The target is a bacterial phosphoribosyl-ATP diphosphatase.

Target sequence: MTNFEKVRLFMKTYGQEVKDKAGFSDAKTNKLRIDLIKEELEELTEAMQDENLLEVADALTDILYVTYGAGHAFGIDLDKCFEEVQNSNMSKLGEDGKPIYNEAGKVMKGPNYFKPDLSKYLN

Starting nanobody, numbered sequentially along the chain: EVQLLESGGGLVQPGGSLRLSCAASGFKSRSYFMSWVRQAPGKGPEWVSGIFWRTGSTYYADSVKGRFTISRDNSKNTLYLQMNSLRAEDTAVYYCARSPPIGFGFAFDYRGQGTLVTVSS

In silico complex, binder last:
């Protein structure tokens, strides 16, 4: 099971809404999903200020968990979306399979670059 | 050991007010979602209100919006529910409950013993 699939199992087990089609939820759920990510981001902020690496690892993992939860709450397949974004990011390479840089050191788009298209996963 | 102890319940007339308290102990330093849940006689539990402990963001069931206020005092490790404009249908045992943030009112790991609120003439 992927991490995204594990979060789906948790949500179904505890009666949290999982959408099969992409779409926003009701206003309370939408606010809750935003506030949940904020809560875990605040945990990370405090862990970084405390220089506590164990707590940083916990907070980062919690951020992943609640982000996947939002994906399920809105019916967005984040495994597919992540793959699309990854393929797009890696498509910036030149024909020799290496990054292309201009004179200023900026990474340029190679000849096979494509923008991510997430719309095909929102149906 | 985690303990949640509710207090402040009692008999009150319709339109009256009560303030419930939940004293928490045994918590480690972690984020939690804290809730008030009520159960009327012969009915299933009903989530009433909740708060994210770190950010303080609050949530209310539609049945209590505008009448109830949830709050917390970090220095006393205490959760509160201010209940105003009470109605007969608010009669229930009120429980304080804790969940990890990802559970936010669904995945309680601890619950108190409850305090009885009776709204009657």
């Amino acid at each position: 099971m992927t991490n995204f699939e594990k979060v789906r199992l948790f949500m179904k087990t505890y009666g949290q809404e999982v959408k099969d089609k992409a779409g926003f939820s009701d206003a309370k759920t939408n606010k809750l999903r935003i506030d949940l990510i904020k809560e875990e981001l605040e945990e990370l902020t405090e862990a970084m200020q405390d220089e506590n690496l164990l707590e940083v690892a916990d907070a980062l993992t919690d951020i992943l968990y609640v982000t996947y939860g939002a994906g399920h709450a809105f019916g967005i397949d984040l495994d597919k979306c992540f793959e699309e974004v990854q393929n797009s990011n890696m498509s910036k390479l030149g024909e020799d399979g290496k990054p292309i840089y201009n004179e200023a050191g900026k990474v340029m788009k190679g000849p096979n670059y494509f923008k991510p298209d997430l719309s095909k996963y929102l149906n | 050991e985690v303990q949640l102890l509710e207090s402040g319940g009692g008999l009150v007339q319709p339109g009256g007010s009560l303030r419930l308290s939940c004293a928490a102990s045994g918590f480690k330093s972690r984020s939690y979602f804290m809730s008030w849940v009520r159960q009327a006689p012969g009915k299933g539990p009903e989530w009433v209100s909740g708060i994210f402990w770190r950010t303080g963001s609050t949530y209310y069931a539609d049945s209590v919006k505008g009448r109830f206020t949830i709050s917390r005092d970090n220095s006393k490790n205490t959760l509160y529910l201010q209940m105003n404009s009470l109605r007969a249908e608010d009669t229930a045992v009120y429980y304080c409950a804790r969940s990890p943030p990802i559970g936010f009112g669904f995945a309680f790991d601890y619950r108190g013993q409850g305090t009885l609120v009776t709204v009657s003439s």

All structures and binding effects described here were computed, not measured.

## Step 1: positions 52, 103 and 107

The binder's swaps were F to K at position 52 in CDR2, plus G to L at 103 and A to M at 107 in CDR3. F52 had rested on target L32, D35, L36 and E39, G103 had grazed Q16, and A107 had touched Y14.

Predicted binding weakened sharply. No reliable pose emerged, so the cause was unclear, though a charge beside the target's leucines may have been costly.

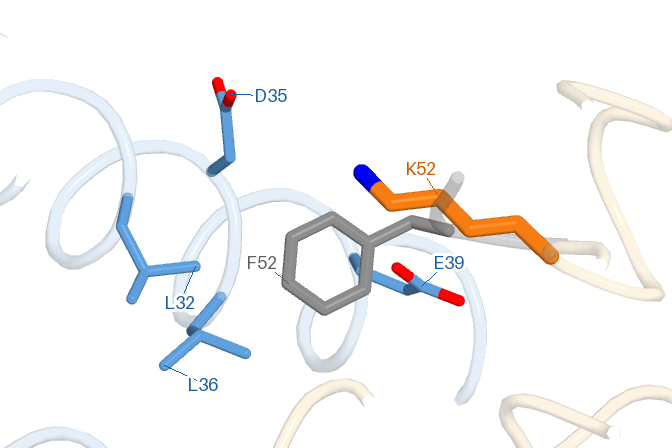
F to K at 52 near target L32, D35, L36 and E39, with the old side chain gray, the new one orange and target residues blue. In every panel, a dashed line is a polar contact in that particular model; only those that persist from model to model count as bonds in the text.

## Step 2: position 103

The only swap was G to F at position 103, where glycine had just brushed target Q16.

This was predicted to strengthen binding and became the baseline. F103 lay against target F10 and Y14, probably covering an aromatic patch that glycine could not. The binder's T58 gained a backbone hydrogen bond to target K31, while its P101 eased away from E39 and E40, and its I102 from Y65.

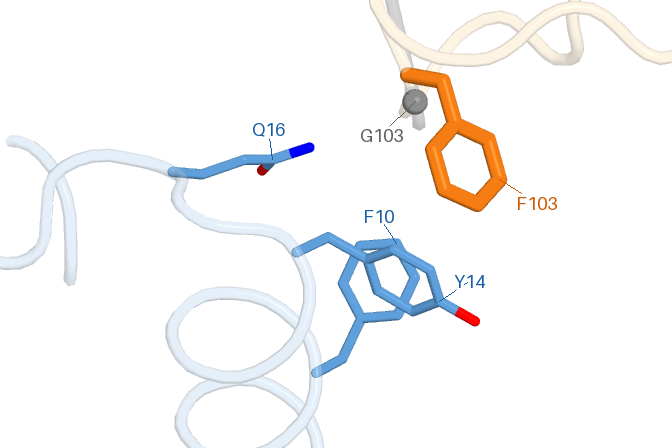
G to F at 103, with target F10, Y14 and Q16.

## Step 3: positions 29, 52 and 104

This step combined S to N at position 29 in CDR1, F to Y at 52 and F to W at 104. S29 had skimmed target E55, F52 had covered L32, D35, L36 and E39, and F104 had touched L32, R33 and L36.

The set was predicted to weaken binding. N29 held no lasting contact, Y52 lost target L32, and W104 traded L36 for Q16. The larger rings may have fitted the leucine surface less well.

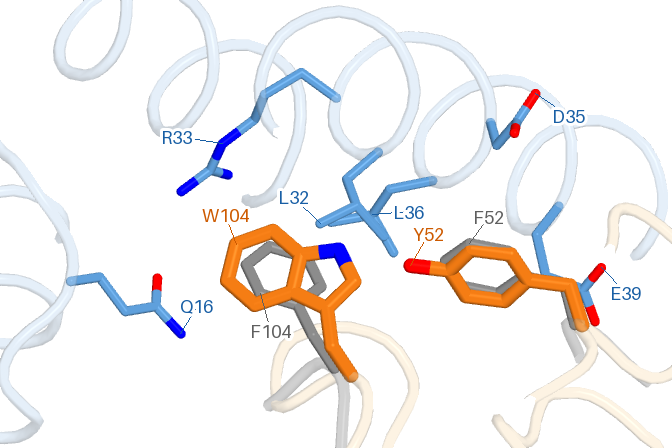
F to Y at 52 and F to W at 104, around target Q16, L32, R33 and L36.

## Step 4: positions 31, 57 and 58

Next came S to I at position 31, S to M at 57 and T to V at 58. S31 had hydrogen-bonded to target E39 and E43, S57 had touched D35, and T58 had a backbone hydrogen bond with K31.

Modelled binding was much weaker. M57 still touched target D35, but I31 and V58 disengaged. Losing the serine hydroxyl beside the glutamates was a plausible cause, though it was not isolated.

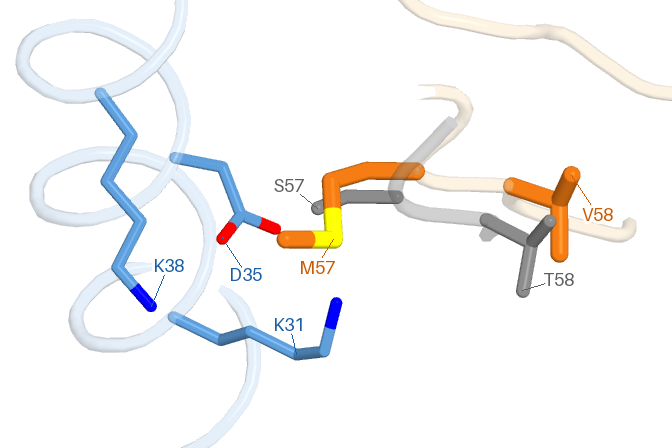
S to M at 57 and T to V at 58, near target K31, D35 and K38.

## Step 5: positions 52, 54, 59 and 103

The swaps were F to W at position 52, R to K at 54, Y to I at 59 and F to S at 103. F52 had sat by target L32 and L36, R54 had a salt bridge to E46, Y59 had hydrogen-bonded to D35, and F103 had covered F10 and Y14.

Together they were predicted to weaken binding greatly. K54 preserved the salt bridge, but W52 lost target L32, I59 lost D35, and S103 gave up the aromatic packing. Those losses probably added up.

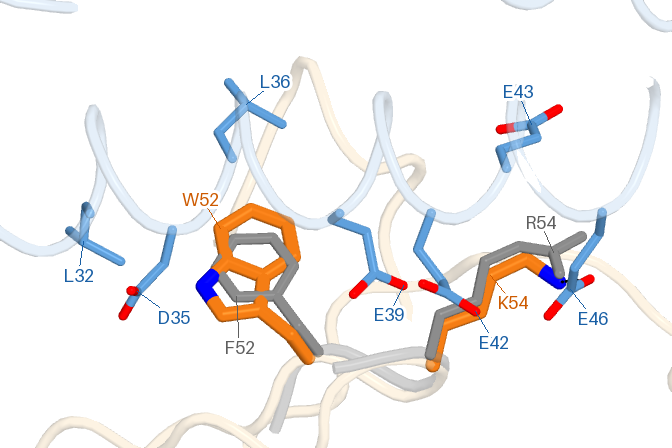
R to K at 54 and F to W at 52, along target L32, L36, E39 and E46.

## Step 6: positions 32, 52, 54 and 104

This variant carried Y to V at position 32, F to D at 52, R to Q at 54 and F to Y at 104. Y32 had grazed target E39, R54 had paired with E46, and both phenylalanines had leaned on L32 and L36.

Predicted binding weakened severely, and the complex could not be modelled with confidence. An aspartate facing target D35 and E39, together with the loss of arginine's charge, likely suited this acidic helix poorly.

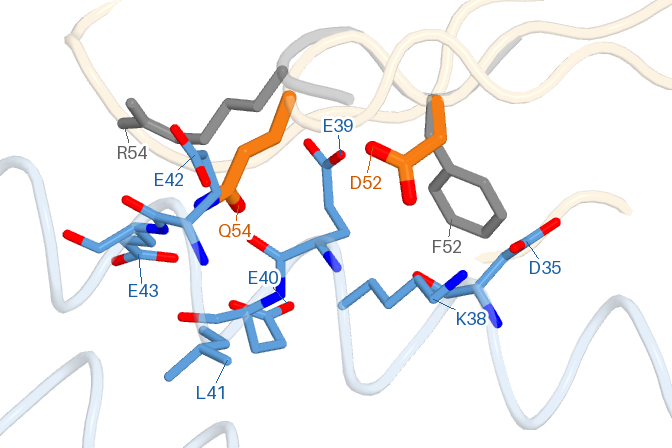
R to Q at 54 and F to D at 52, laid onto the earlier design's pose near target D35, E39, E42 and E43.

## Step 7: position 102

The single swap was I to R at position 102. Isoleucine had touched target F10 and made a backbone hydrogen bond with Q16.

Predicted binding was essentially unchanged, and the baseline kept isoleucine. R102 retained those contacts and reached target Y65, while binder S31 lost its bond to E43. Arginine's long aliphatic stem could presumably stand in for isoleucine.

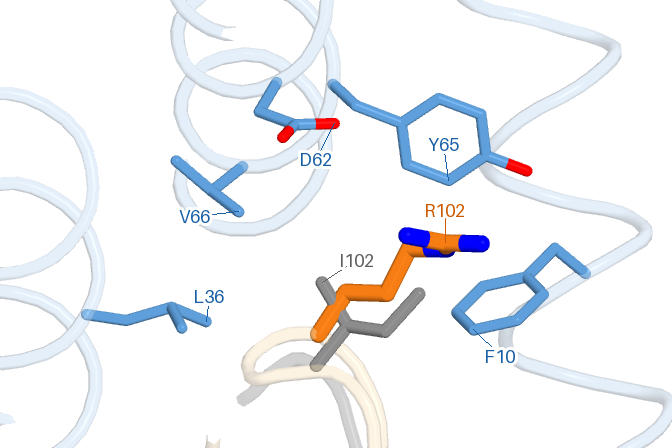
I to R at 102, among target F10, L36, D62, Y65 and V66.

## Step 8: positions 28, 30, 59 and 106

Here the binder changed K to T at position 28, R to K at 30, Y to H at 59 and F to H at 106. Its K28 and F106 had no stable partners, R30 had a salt bridge to target D58, and Y59 had lain on K31, L32 and D35.

The combination was predicted to strengthen binding, and all four swaps entered the baseline. H59 kept tyrosine's contacts, including the hydrogen bond to target D35. K30 lost the salt bridge, while binder S29 gained a hydrogen bond to target E55. CDR1 may have settled differently, but the contacts did not clearly explain the gain.

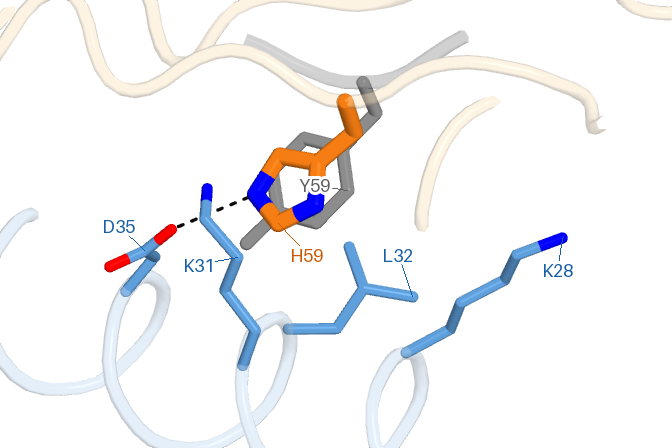
Y to H at 59, with target K28, K31, L32 and D35.

## Step 9: positions 32, 52 and 102

The swaps were Y to N at position 32, F to Y at 52 and I to L at 102. Y32 had skimmed target E39, F52 had covered the L32 and L36 patch, and I102 had engaged F10 and Q16.

Computed binding weakened. N32 gained a hydrogen bond to target E40 and Y52 to the L32 backbone, but L102 left F10 and Q16 for D62 and Y65. Binder S29 also lost target E55. The new bonds apparently did not repay the losses.

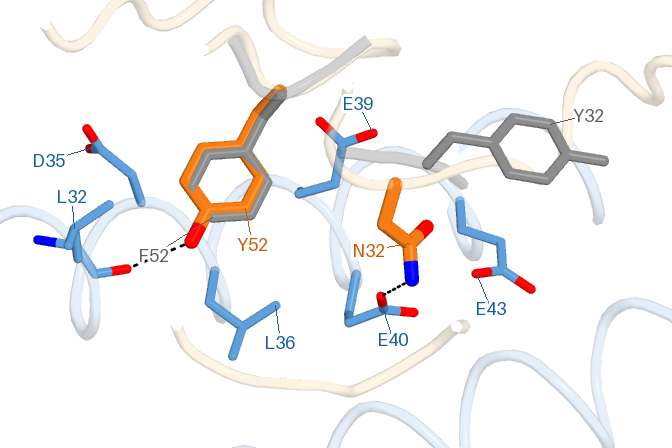
F to Y at 52 and Y to N at 32, near target L32, L36, E39 and E40.

## Step 10: positions 31, 32 and 52

This step made S to D at position 31, Y to H at 32 and F to L at 52. All three old residues had some contact with target E39, with S31 also bonding to E43 and F52 reaching L32.

The swaps were predicted to weaken binding. D31 lost its contacts, plausibly repelled by the target's glutamates. H32 remained marginal, and the smaller L52 no longer reached target L32.

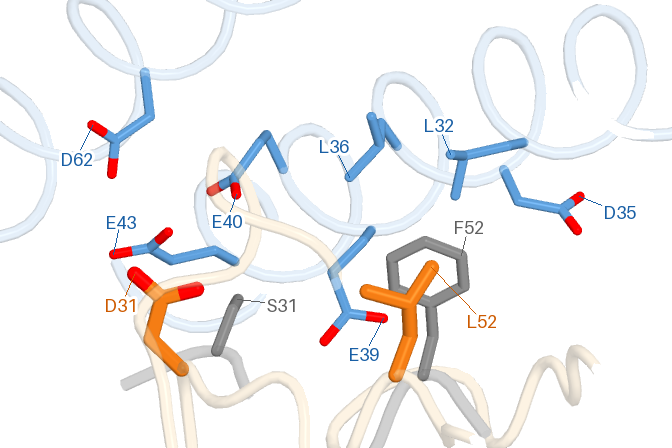
F to L at 52 and S to D at 31, with target L32, L36, E39 and E43.

## Step 11: positions 55, 59 and 105

The swaps were T to S at position 55, H back to Y at 59 and G to F at 105. T55 had nestled against target K38, E39 and E42, H59 had bonded to D35, and G105 had no regular contact.

Predicted binding came out weaker. S55 made hydrogen bonds but lost threonine's packing, Y59 kept the bond to target D35, and F105 only brushed L32. The missing methyl group may have mattered, but with polar contacts gained elsewhere, the cause stayed uncertain.

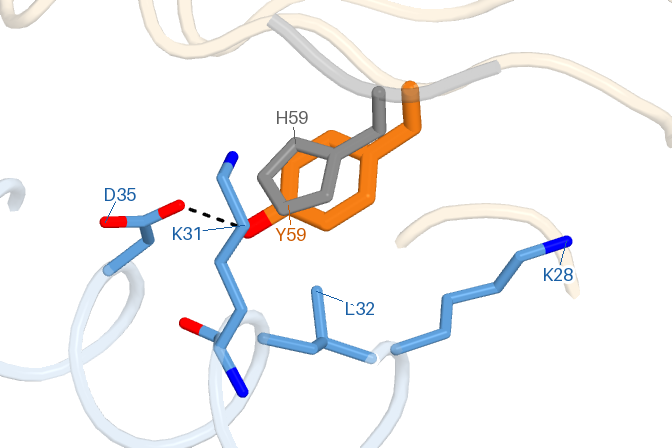
H to Y at 59, beside target K28, K31, L32 and D35.

## Step 12: position 55

T to H at position 55 was tried alone. Threonine had touched target K38, E39 and E42, holding E39 through both backbone and side-chain hydrogen bonds.

This was predicted to weaken binding greatly. H55 added contact with target D35 but lost the backbone bond to E39, and binder S29 and S31 lost contacts too. The bulkier ring probably disturbed a close fit against the helix.

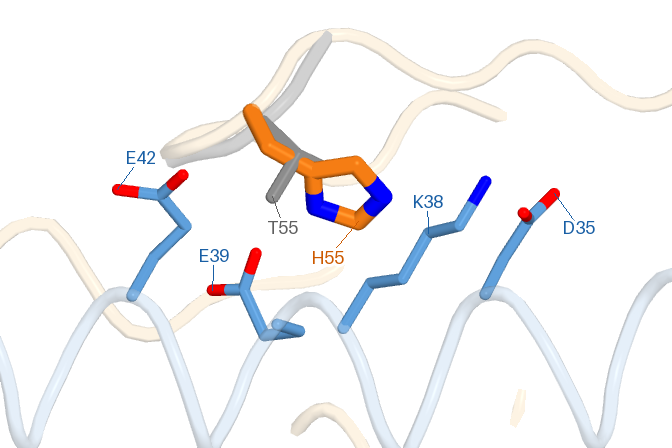
T to H at 55, against target D35, K38, E39 and E42.

## Step 13: positions 31, 102 and 103

This variant had S to D at position 31, I to D at 102 and F to N at 103. S31 had engaged target E39 and E43, I102 had met F10 and Q16, and F103 had covered F10 and Y14.

A large weakening of binding was predicted. D31 again disengaged, D102 kept isoleucine's contacts, and N103 exchanged aromatic packing for a hydrogen bond to target Q16. Losing the ring and adding negative charge near an acidic target were both likely costs.

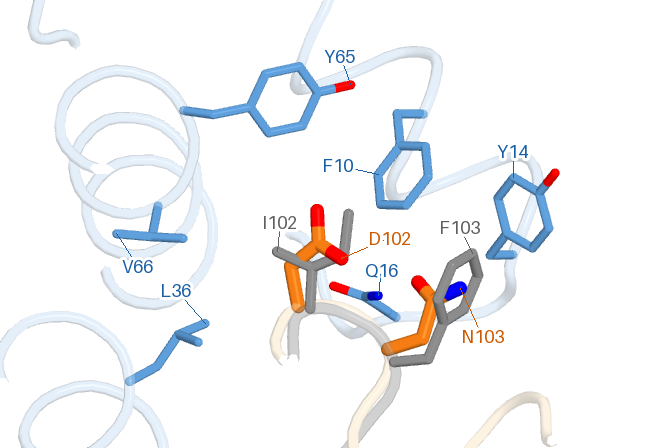
I to D at 102 and F to N at 103, near target F10, Y14, Q16 and Y65.

## Step 14: positions 32, 54, 101 and 104

The swaps were Y to K at position 32, R to Y at 54, P to Q at 101 and F to G at 104. Y32 and P101 had made only glancing contacts, R54 had paired with target E46, and F104 had rested on L32, R33 and L36.

Modelled binding weakened steeply. K32 formed salt bridges to target E40, E43 and D62, and Q101 bonded to D62. However, Y54 replaced the E46 salt bridge with a hydrogen bond, G104 lost contact, and binder S29 and S31 lost their bonds. The new charge pairs seemingly could not compensate.

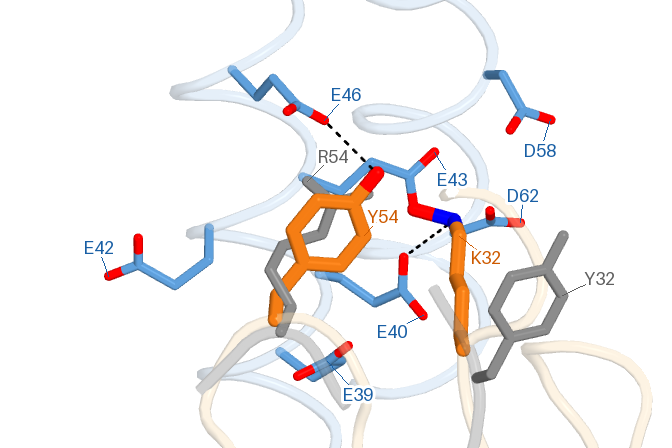
R to Y at 54 and Y to K at 32, with target E40, E43, E46 and D62.

## Step 15: position 29

The lone swap was S to F at position 29, where serine had hydrogen-bonded to target E55.

It was predicted to weaken binding drastically. F29 found no stable partner, binder S31 lost target E39 and E43, and binder T58 lost target K31. Such scattered losses suggested that the ring shifted the binder's seating as well as removing a hydroxyl.

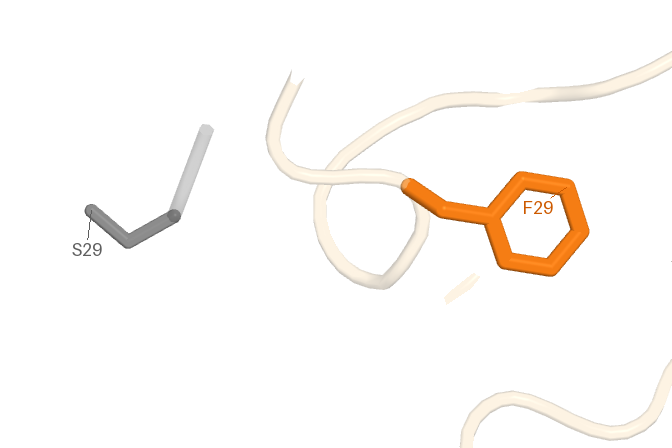
S to F at 29, with the old binder laid onto the new pose and no target residue close enough to draw.

## Step 16: position 108

This step changed F to Y at position 108, a CDR3 residue without lasting target contact.

Predicted binding stayed about level, and the swap was not kept. Y108 did not engage the target either, so its hydroxyl presumably had little to act on.

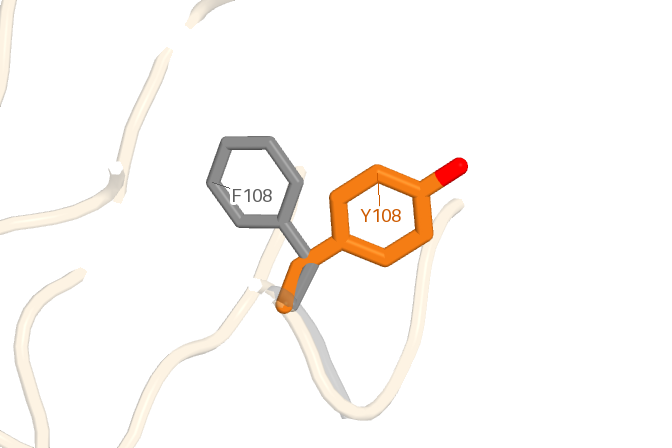
F to Y at 108, with no target residue near enough to show.

## Step 17: positions 102, 105 and 106

The swaps were I to R at position 102, G to F at 105 and H to G at 106. I102 had engaged target F10 and Q16, while the other two had no persistent contacts.

The trio was predicted to strengthen binding and became the baseline. R102 added target Y65, and F105 grazed L32. Binder P101 settled onto target E39 and E40 and binder S31 bonded to E39, although F104 lost R33 and L36. R102 alone had been neutral on an earlier baseline, and F105 had appeared in a losing set. Glycine may have helped the loop accommodate them, but no swap could be credited individually.

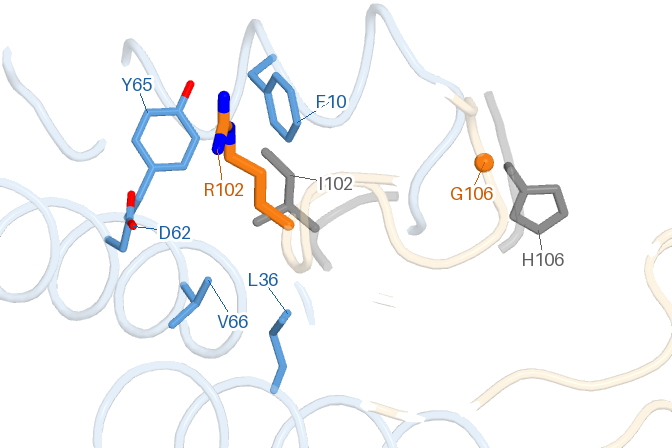
I to R at 102 and H to G at 106, near target F10, L36, D62 and Y65.

## What the predictions favor

The best design came from step 17, with predicted binding far stronger than at the start. It carried T28, K30, H59, R102, F103, F105 and G106.

Final sequence: EVQLLESGGGLVQPGGSLRLSCAASGFTSKSYFMSWVRQAPGKGPEWVSGIFWRTGSTHYADSVKGRFTISRDNSKNTLYLQMNSLRAEDTAVYYCARSPPRFFFGAFDYRGQGTLVTVSS

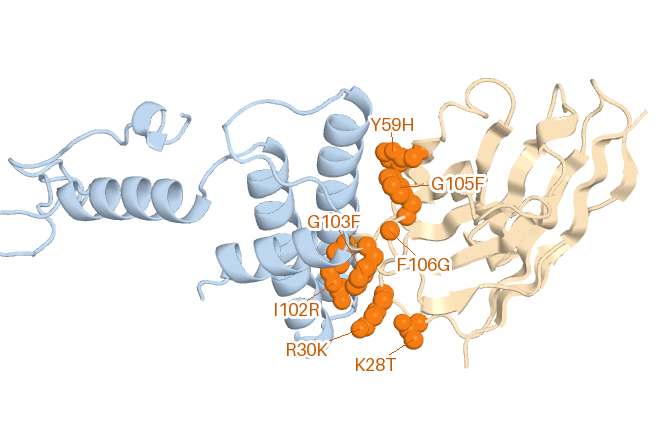
The final complex, with the target pale blue, the binder pale orange and side chains that differ from the start as orange spheres.

In CDR3, the predictions favor phenylalanine at 103 against target F10 and Y14, the only gain traced to a single swap. Beside it they favor isoleucine or arginine at 102, keeping the backbone bond to target Q16, and phenylalanine at 104 near L32.

Along the target's acidic helix, they favor binder F52 over the leucines, a positive side chain at 54 for E46, compact T55 at E39, and a hydrogen-bonding ring at 59 for D35. In CDR1, they favor small serines at 29 and 31, bonding to target E55 and to E39 and E43, respectively.

The clearest things to avoid are bulky rings at 29 and 55. Aspartate at 31, small polar residues at 103 and every replacement tried at 52 or 104 also fared poorly, though always alongside other swaps. Extra polar contacts often failed to improve predicted binding when existing packing was lost.